# Nanobody substitutions against a Catenulispora pyridoxamine 5'-phosphate oxidase family protein

Target sequence, possibly one domain of the protein: MTEDFAQIHLAPLLRVEAMYLLGDTGVGFVICAKEGMTTRRPGIHAVERGAVVILALMTAELEKQLDDELPVTYLVEAVDEATGAGWSVSVTGPVEIVVDPVLRAHYRRTLPGFESDRGVRVLRLIPRLVDGHRFHRISAAL

Starting nanobody (VHH): DVQLQASGGGSVQAGGSLRLSCVASQNIESFFSLGWYRQVPGSQRERVALIQNDYKDYAGSVEGRFTISRDNAKNSIYLQMNNLKPEDSAVYYCRAFDGTRYWGQGTQVTVSS

Predicted starting complex, target first:
Amino acid sequence: MTEDFAQIHLAPLLRVEAMYLLGDTGVGFVICAKEGMTTRRPGIHAVERGAVVILALMTAELEKQLDDELPVTYLVEAVDEATGAGWSVSVTGPVEIVVDPVLRAHYRRTLPGFESDRGVRVLRLIPRLVDGHRFHRISAAL
Amino acid sequence: DVQLQASGGGSVQAGGSLRLSCVASQNIESFFSLGWYRQVPGSQRERVALIQNDYKDYAGSVEGRFTISRDNAKNSIYLQMNNLKPEDSAVYYCRAFDGTRYWGQGTQVTVSS
């Protein structure tokens, strides 16, 4: 059986559209440097009053990035495996670690829970740069 | 923009005390996070103390000896440093965060044995 070739249409997202796709809550990745390369660390996020609040699994690399007060990039993607359609959004900006236990409890009520707090930090990211694309398959004509 | 003016550094013998002050050019109640950082030449800048709302967090090396506080009426934050040790010698910086990071100019603290 010969499968039809499909083409992928790629369109940039407006900032407001990208922030909407992040949704109230979701799962994504914090982008880290490791040994001169980039890696991803899982995060669970919520959007609250224009900030992205992230429960992130910490590594030495992410901890150094925060100690150096460097901006952080957070990536969220969704792809429908059946169609190959989807989107990606990256949010980059300054981040502050949340140390106040009352604030941590507040943010944890707005996020899907982790089963364990081990190695988890609460980060508050202010989106300075929001970048994203939507992509979808164009069906072959009959 | 926001300006932070740090003062109160100086030289002191080990075991002594100093109080650092930092005056902001605007209402400090608007900041998510206020803090003190320090740096020894050739090293990374290190967080010493943070205040978020009424919660105070300290680096382990200064816990029990240093106290961060604020006076909203004076737009000021403070660092009371007691039982100072030679390893506390550094340039100390105040910092505020509201989505943008604002740094004060450093004030030198020197602790001699």

The site centres on the target's Pro94–Pro101 stretch, which mixes hydrophobic side chains with acidic Glu96 and Asp100. Target Glu69, Arg124, Ile126 and Arg128 lie nearby.

All structures and binding outcomes here are computed predictions, not measurements. Numbering is sequential along each chain rather than following an antibody scheme. Each candidate alters the working design, the best binder so far, and is compared with it.

## 1. Asn53→Lys

Binder Asn53, in CDR2, hydrogen-bonds to target Asp100. With lysine, predicted binding is improved, and the substitution is kept. The hydrogen bond becomes a salt bridge, so charge pairing probably helps, although binder Phe32 and Gln52 give up some contacts.

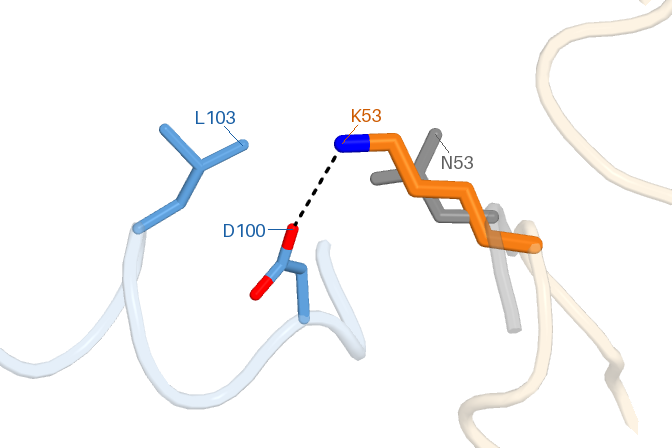
Asn53→Lys, with the old side chain gray, the new one orange, and target Asp100 and Leu103 blue. Dashes in these pictures mark polar contacts in a single prediction; the text counts only contacts that most of the models share.

## 2. Leu50→Asn

In CDR2, binder Leu50 rests against target Val99. Asparagine brings a large predicted loss, and the binder has no reliable placement. A shorter, polar side chain is probably a poor partner for valine.

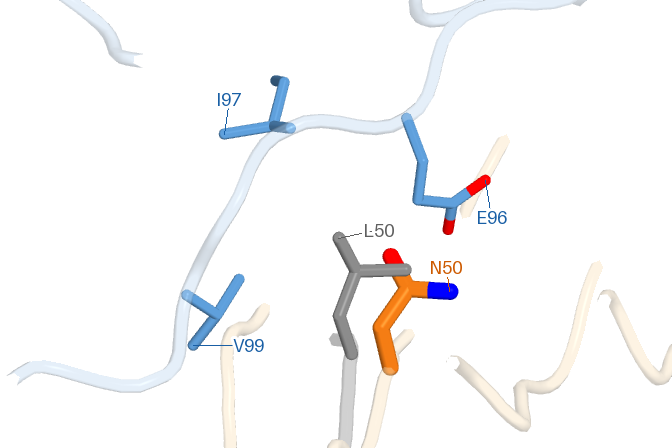
Leu50→Asn beside target Glu96, Ile97 and Val99.

## 3. Phe32→Ser + Leu50→Glu

Binder Phe32, in CDR1, lies against target Glu96 and Arg124, while binder Leu50 meets target Val99. Predicted binding is greatly reduced, and no dependable complex emerges. Removing the ring or putting charge beside valine could each be responsible.

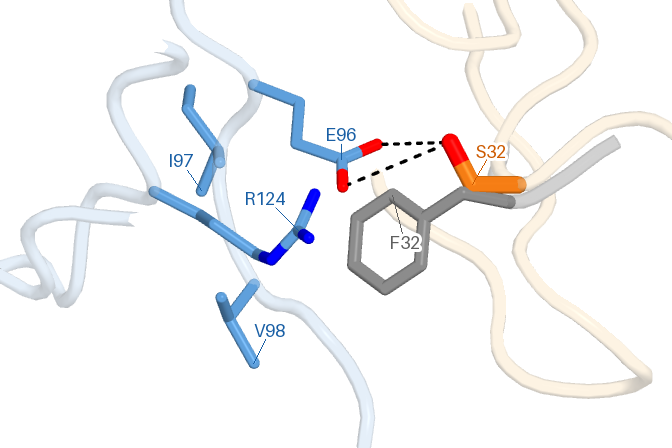
Phe32→Ser with target Glu96, Val98 and Arg124.

## 4. Asp98→Arg + Arg101→Tyr

In the binder's CDR3, Asp98 has no lasting target contact, while Arg101 touches target Pro94 and forms a salt bridge and a backbone hydrogen bond with target Glu69. The pair gives a predicted gain and is carried forward.

Tyr101 lies against the same target residues and hydrogen-bonds to the backbone of target Val95, while binder Trp103 gains a hydrogen bond to target Glu69. Arg98 finds no steady partner. The ring may suit this surface, or Arg98 may favor the acidic site from a distance; neither effect is isolated.

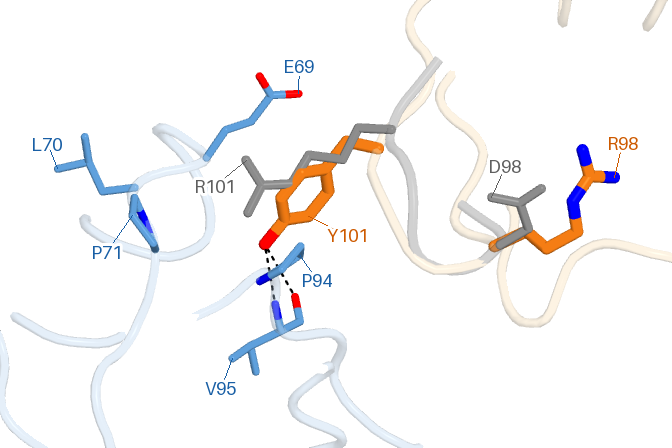
Asp98→Arg + Arg101→Tyr with target Glu69, Pro94 and Val95.

## 5. Gln52→Phe

Binder Gln52, in CDR2, hydrogen-bonds to the target backbone at Ile97 and Val99 and touches target Val98 and Val99. The candidate shows a large predicted loss, with no trustworthy binding orientation. Phenylalanine cannot make the amide's hydrogen bonds and may also be too bulky.

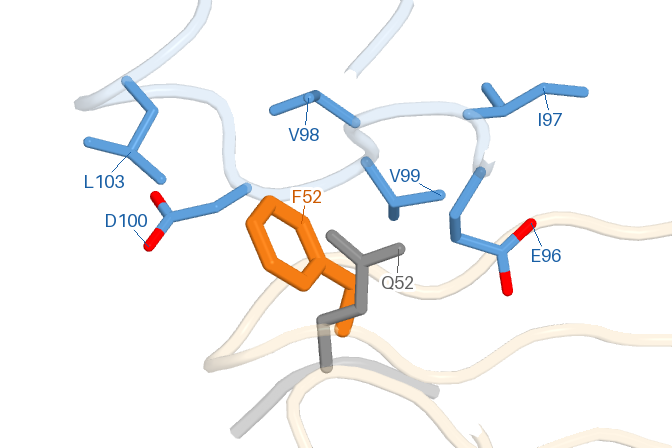
Gln52→Phe, overlaid on the working design's pose, with target Ile97, Val98 and Val99.

## 6. Gly99→Asp

Binder Gly99, in CDR3, only grazes target Pro94, Ile126 and Arg128. Predicted binding is improved, and aspartate joins the working design. Its contacts are just as faint and do not explain the gain, though longer-range attraction to target Arg128 is possible.

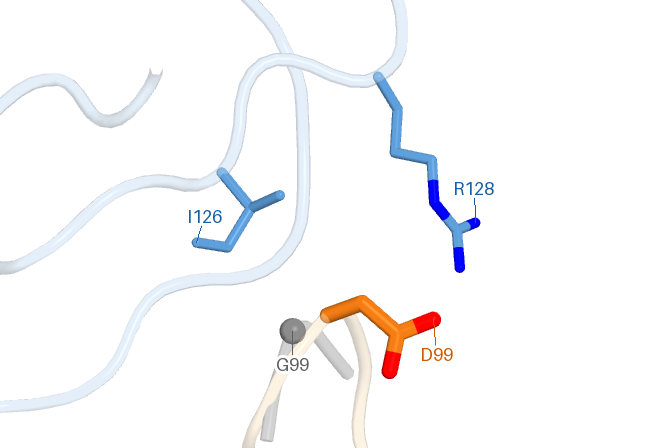
Gly99→Asp near target Ile126 and Arg128.

## 7. Phe97→Leu

Binder Phe97, in CDR3, sits against target Pro94, Val95, Glu96 and Ile126. Leucine causes a large predicted loss and leaves the binder's position uncertain. Hydrophobicity alone seems insufficient without the broad, flat ring.

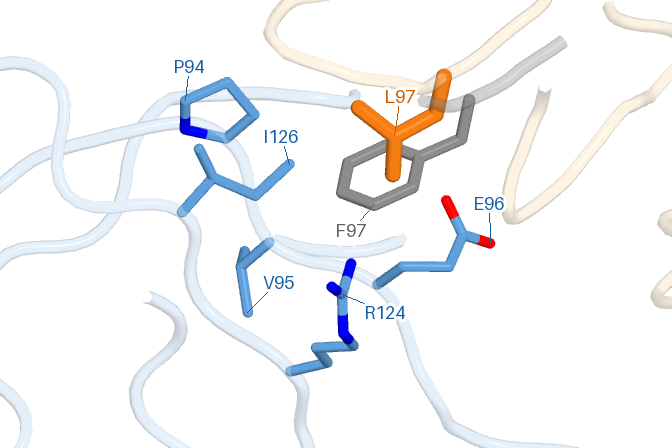
Phe97→Leu among target Pro94, Val95, Glu96 and Ile126.

## 8. Phe97→Asp

Aspartate replaces the same ring on the target patch around Pro94 and Ile126. Predicted binding is sharply reduced, with no convincing bound arrangement. The substitution probably sacrifices packing while bringing negative charge near target Glu96.

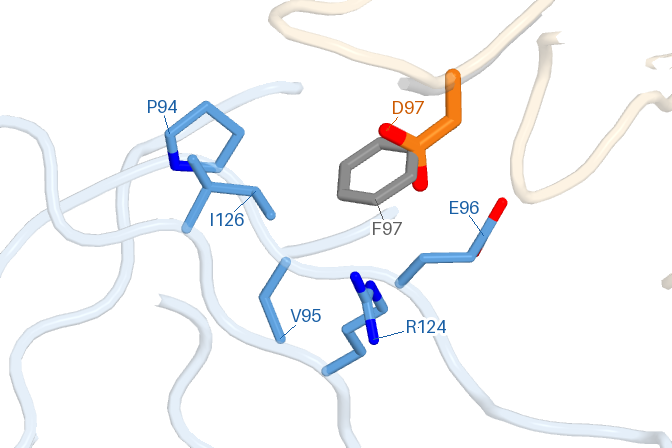
Phe97→Asp, overlaid on the working design's pose, with target Pro94, Glu96 and Ile126.

## 9. Tyr55→Glu + Tyr101→Thr

Binder Tyr55, in CDR2, leans on target Asp100 and Pro101; binder Tyr101 contacts target Glu69, Pro94 and Val95. The result is a large predicted loss.

Glu55 still touches its loop, but places an acid beside target Asp100. Thr101 hydrogen-bonds to target Glu69 but loses tyrosine's packing and backbone bond. Either substitution could account for the loss.

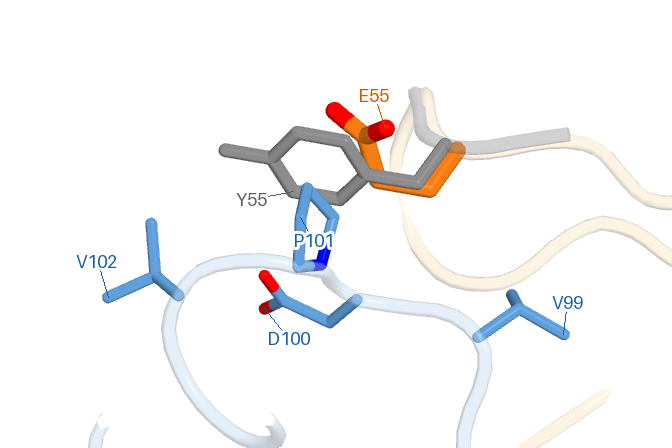
Tyr55→Glu beside target Val99, Asp100 and Pro101.

## 10. Phe97→Val

Valine takes the place of the binder ring that spans target Pro94 to Glu96 and Ile126. Predicted binding is greatly reduced. Val97 merely brushes target Glu96, suggesting that it is too short to cover the patch.

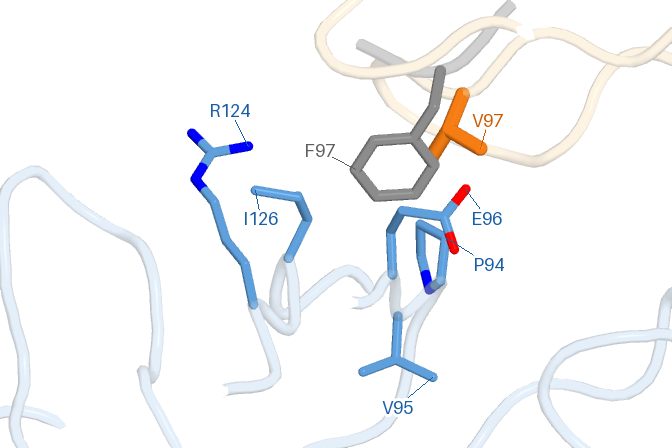
Phe97→Val with target Pro94, Glu96 and Ile126.

## 11. Arg95→Glu

Binder Arg95, in CDR3, forms a salt bridge with target Glu96. Reversing the charge produces a large predicted loss. Glu95 sits near target Glu69 and Glu96, which probably repel it. Binder Phe32 and Ser33 lose interactions with target Glu96, and a new bridge to it from binder Arg47 does not make up the difference.

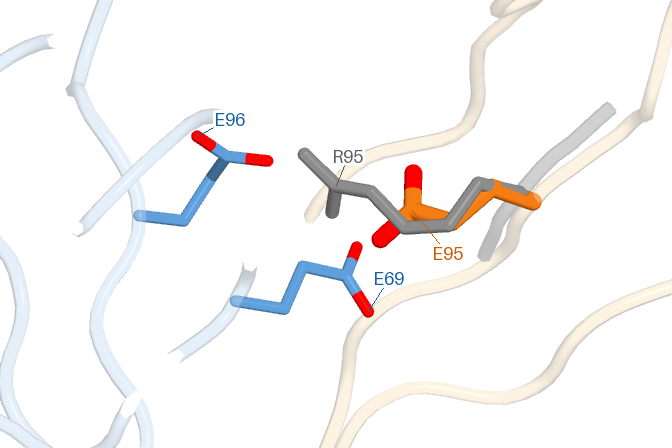
Arg95→Glu near target Glu69 and Glu96.

## 12. Arg95→Ser

Small, neutral serine replaces the arginine paired with target Glu96. The predicted loss is large. Ser95 has no lasting target contact, which suggests that the salt bridge matters in itself, beyond avoiding repulsion.

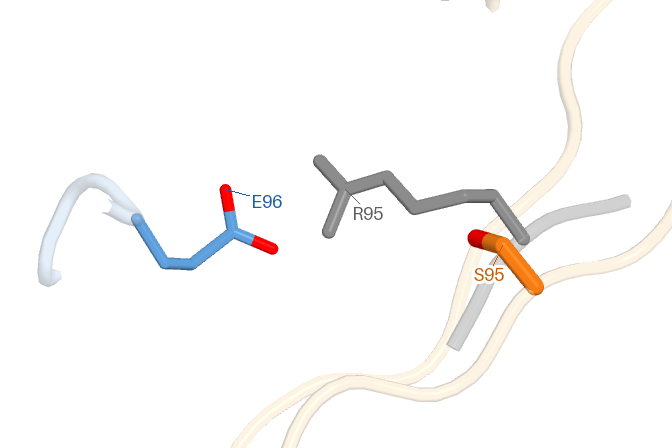
Arg95→Ser with target Glu96.

## 13. Leu50→Met

In the working design, Leu50 only skims target Glu96, Ile97 and Val99. Methionine yields a predicted gain and is kept. It settles against target Val99, perhaps because its flexible, nonpolar chain reaches farther. The gain comes even though binder Arg47 and Lys53 lose their salt bridges.

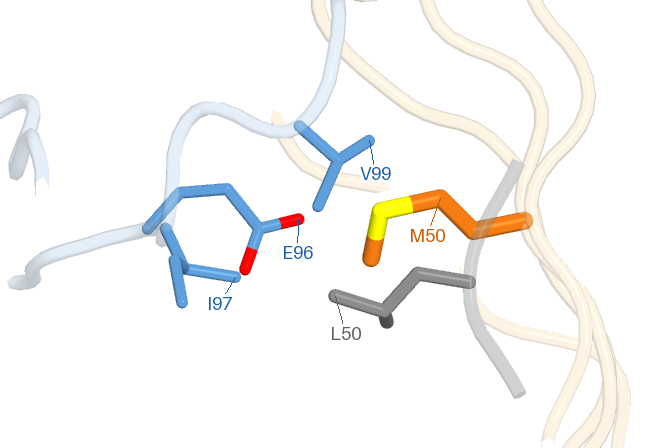
Leu50→Met beside target Glu96, Ile97 and Val99.

## 14. Asp99→Tyr

Binder Asp99 lightly contacts target Pro94, Ile126 and Arg128. With tyrosine, predicted binding is reduced. The ring adds no firm packing and no longer approaches target Arg128. A weak attraction may be lost, but such marginal contacts leave the reason unclear.

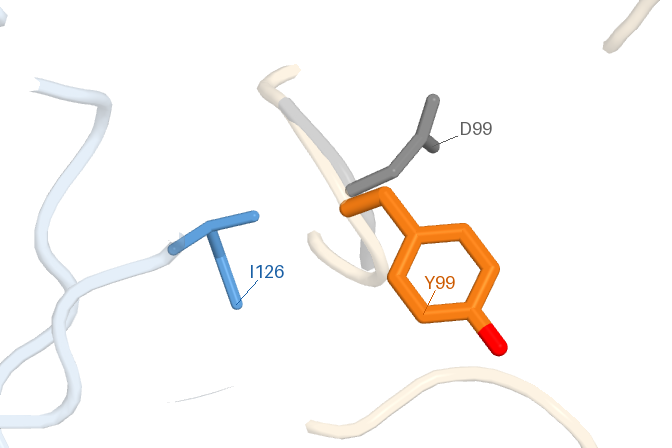
Asp99→Tyr near target Ile126.

## 15. Met50→Tyr + Phe97→Tyr

Binder Met50 meets target Val99, and binder Phe97 covers the target patch around Pro94. Together the substitutions give a large predicted loss.

Tyr50 hardly contacts the target. Tyr97 retains most of the packing and hydrogen-bonds to the target backbone at Pro94 and Arg124, while binder Trp103 loses target Glu69. Either larger side chain might shift the interface, so neither can be blamed alone.

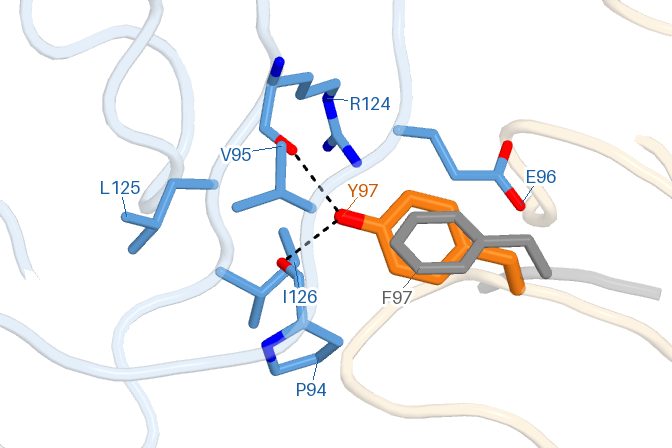
Phe97→Tyr with target Pro94, Glu96, Arg124 and Ile126.

## 16. Thr100→Glu

Binder Thr100, in CDR3, grazes target Pro94 and Arg128. Predicted binding is essentially unchanged, so threonine stays. Glu100 forms a salt bridge with target Arg128, whose benefit may be offset by the cost of shedding water.

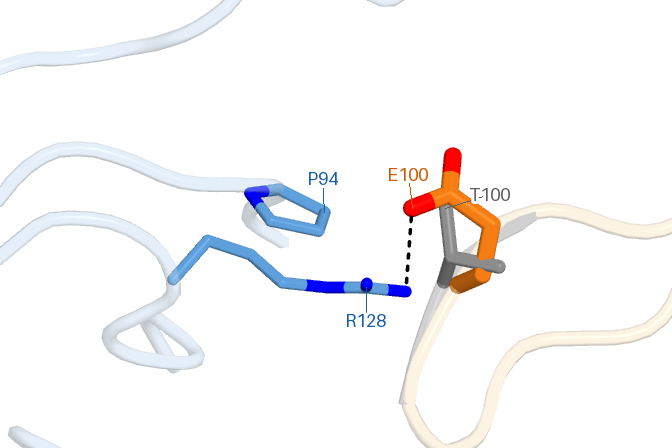
Thr100→Glu near target Pro94 and Arg128.

## 17. Asp57→Glu

Binder Asp57, in CDR2, rests on target Val99. Lengthening it leaves predicted binding about unchanged, and aspartate is retained. Glu57 makes the same contact, so the extra reach apparently adds little.

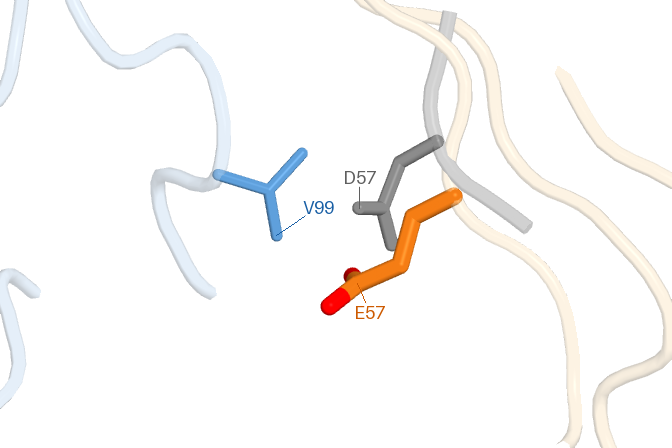
Asp57→Glu beside target Val99.

## The resulting design

Candidate 13 is the best overall: DVQLQASGGGSVQAGGSLRLSCVASQNIESFFSLGWYRQVPGSQRERVAMIQKDYKDYAGSVEGRFTISRDNAKNSIYLQMNNLKPEDSAVYYCRAFRDTYYWGQGTQVTVSS

It carries Leu50→Met + Asn53→Lys + Asp98→Arg + Gly99→Asp + Arg101→Tyr. Predicted binding is greatly improved over the start, and the interface is modelled with moderate confidence.

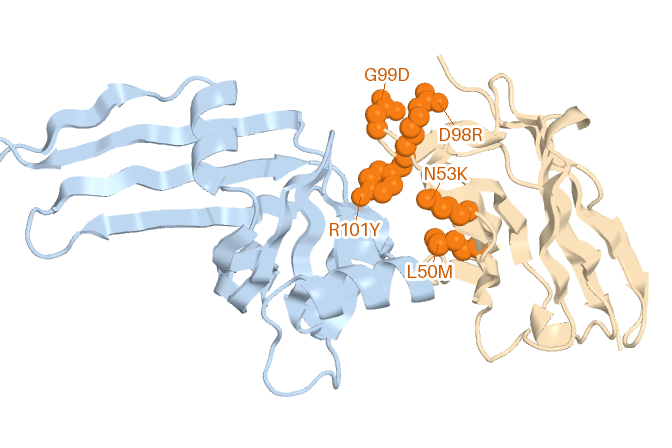
The final complex, with the target pale blue, the binder pale orange and side chains that differ from the start as orange spheres.

## What this target wants from a binder

The predictions favor three binder anchors: positive Arg95 facing target Glu69 and Glu96, aromatic Phe97 over target Pro94 and Ile126, and the Gln52 amide bonding to the target backbone. They also favor flexible, nonpolar Met50 against target Val99.

Binder Phe32, Tyr55 and Tyr101 supply further aromatic packing, though each is tested only in paired substitutions. Binder Lys53 and Asp99 bring predicted gains without firm contacts in the final complex, while an added salt bridge from position 100 brings none.

On the binder, the predictions argue against smaller or acidic residues at 97, losing the positive charge at 95, a bulky nonpolar ring at 52, a short polar side chain at 50 and tyrosine at 99.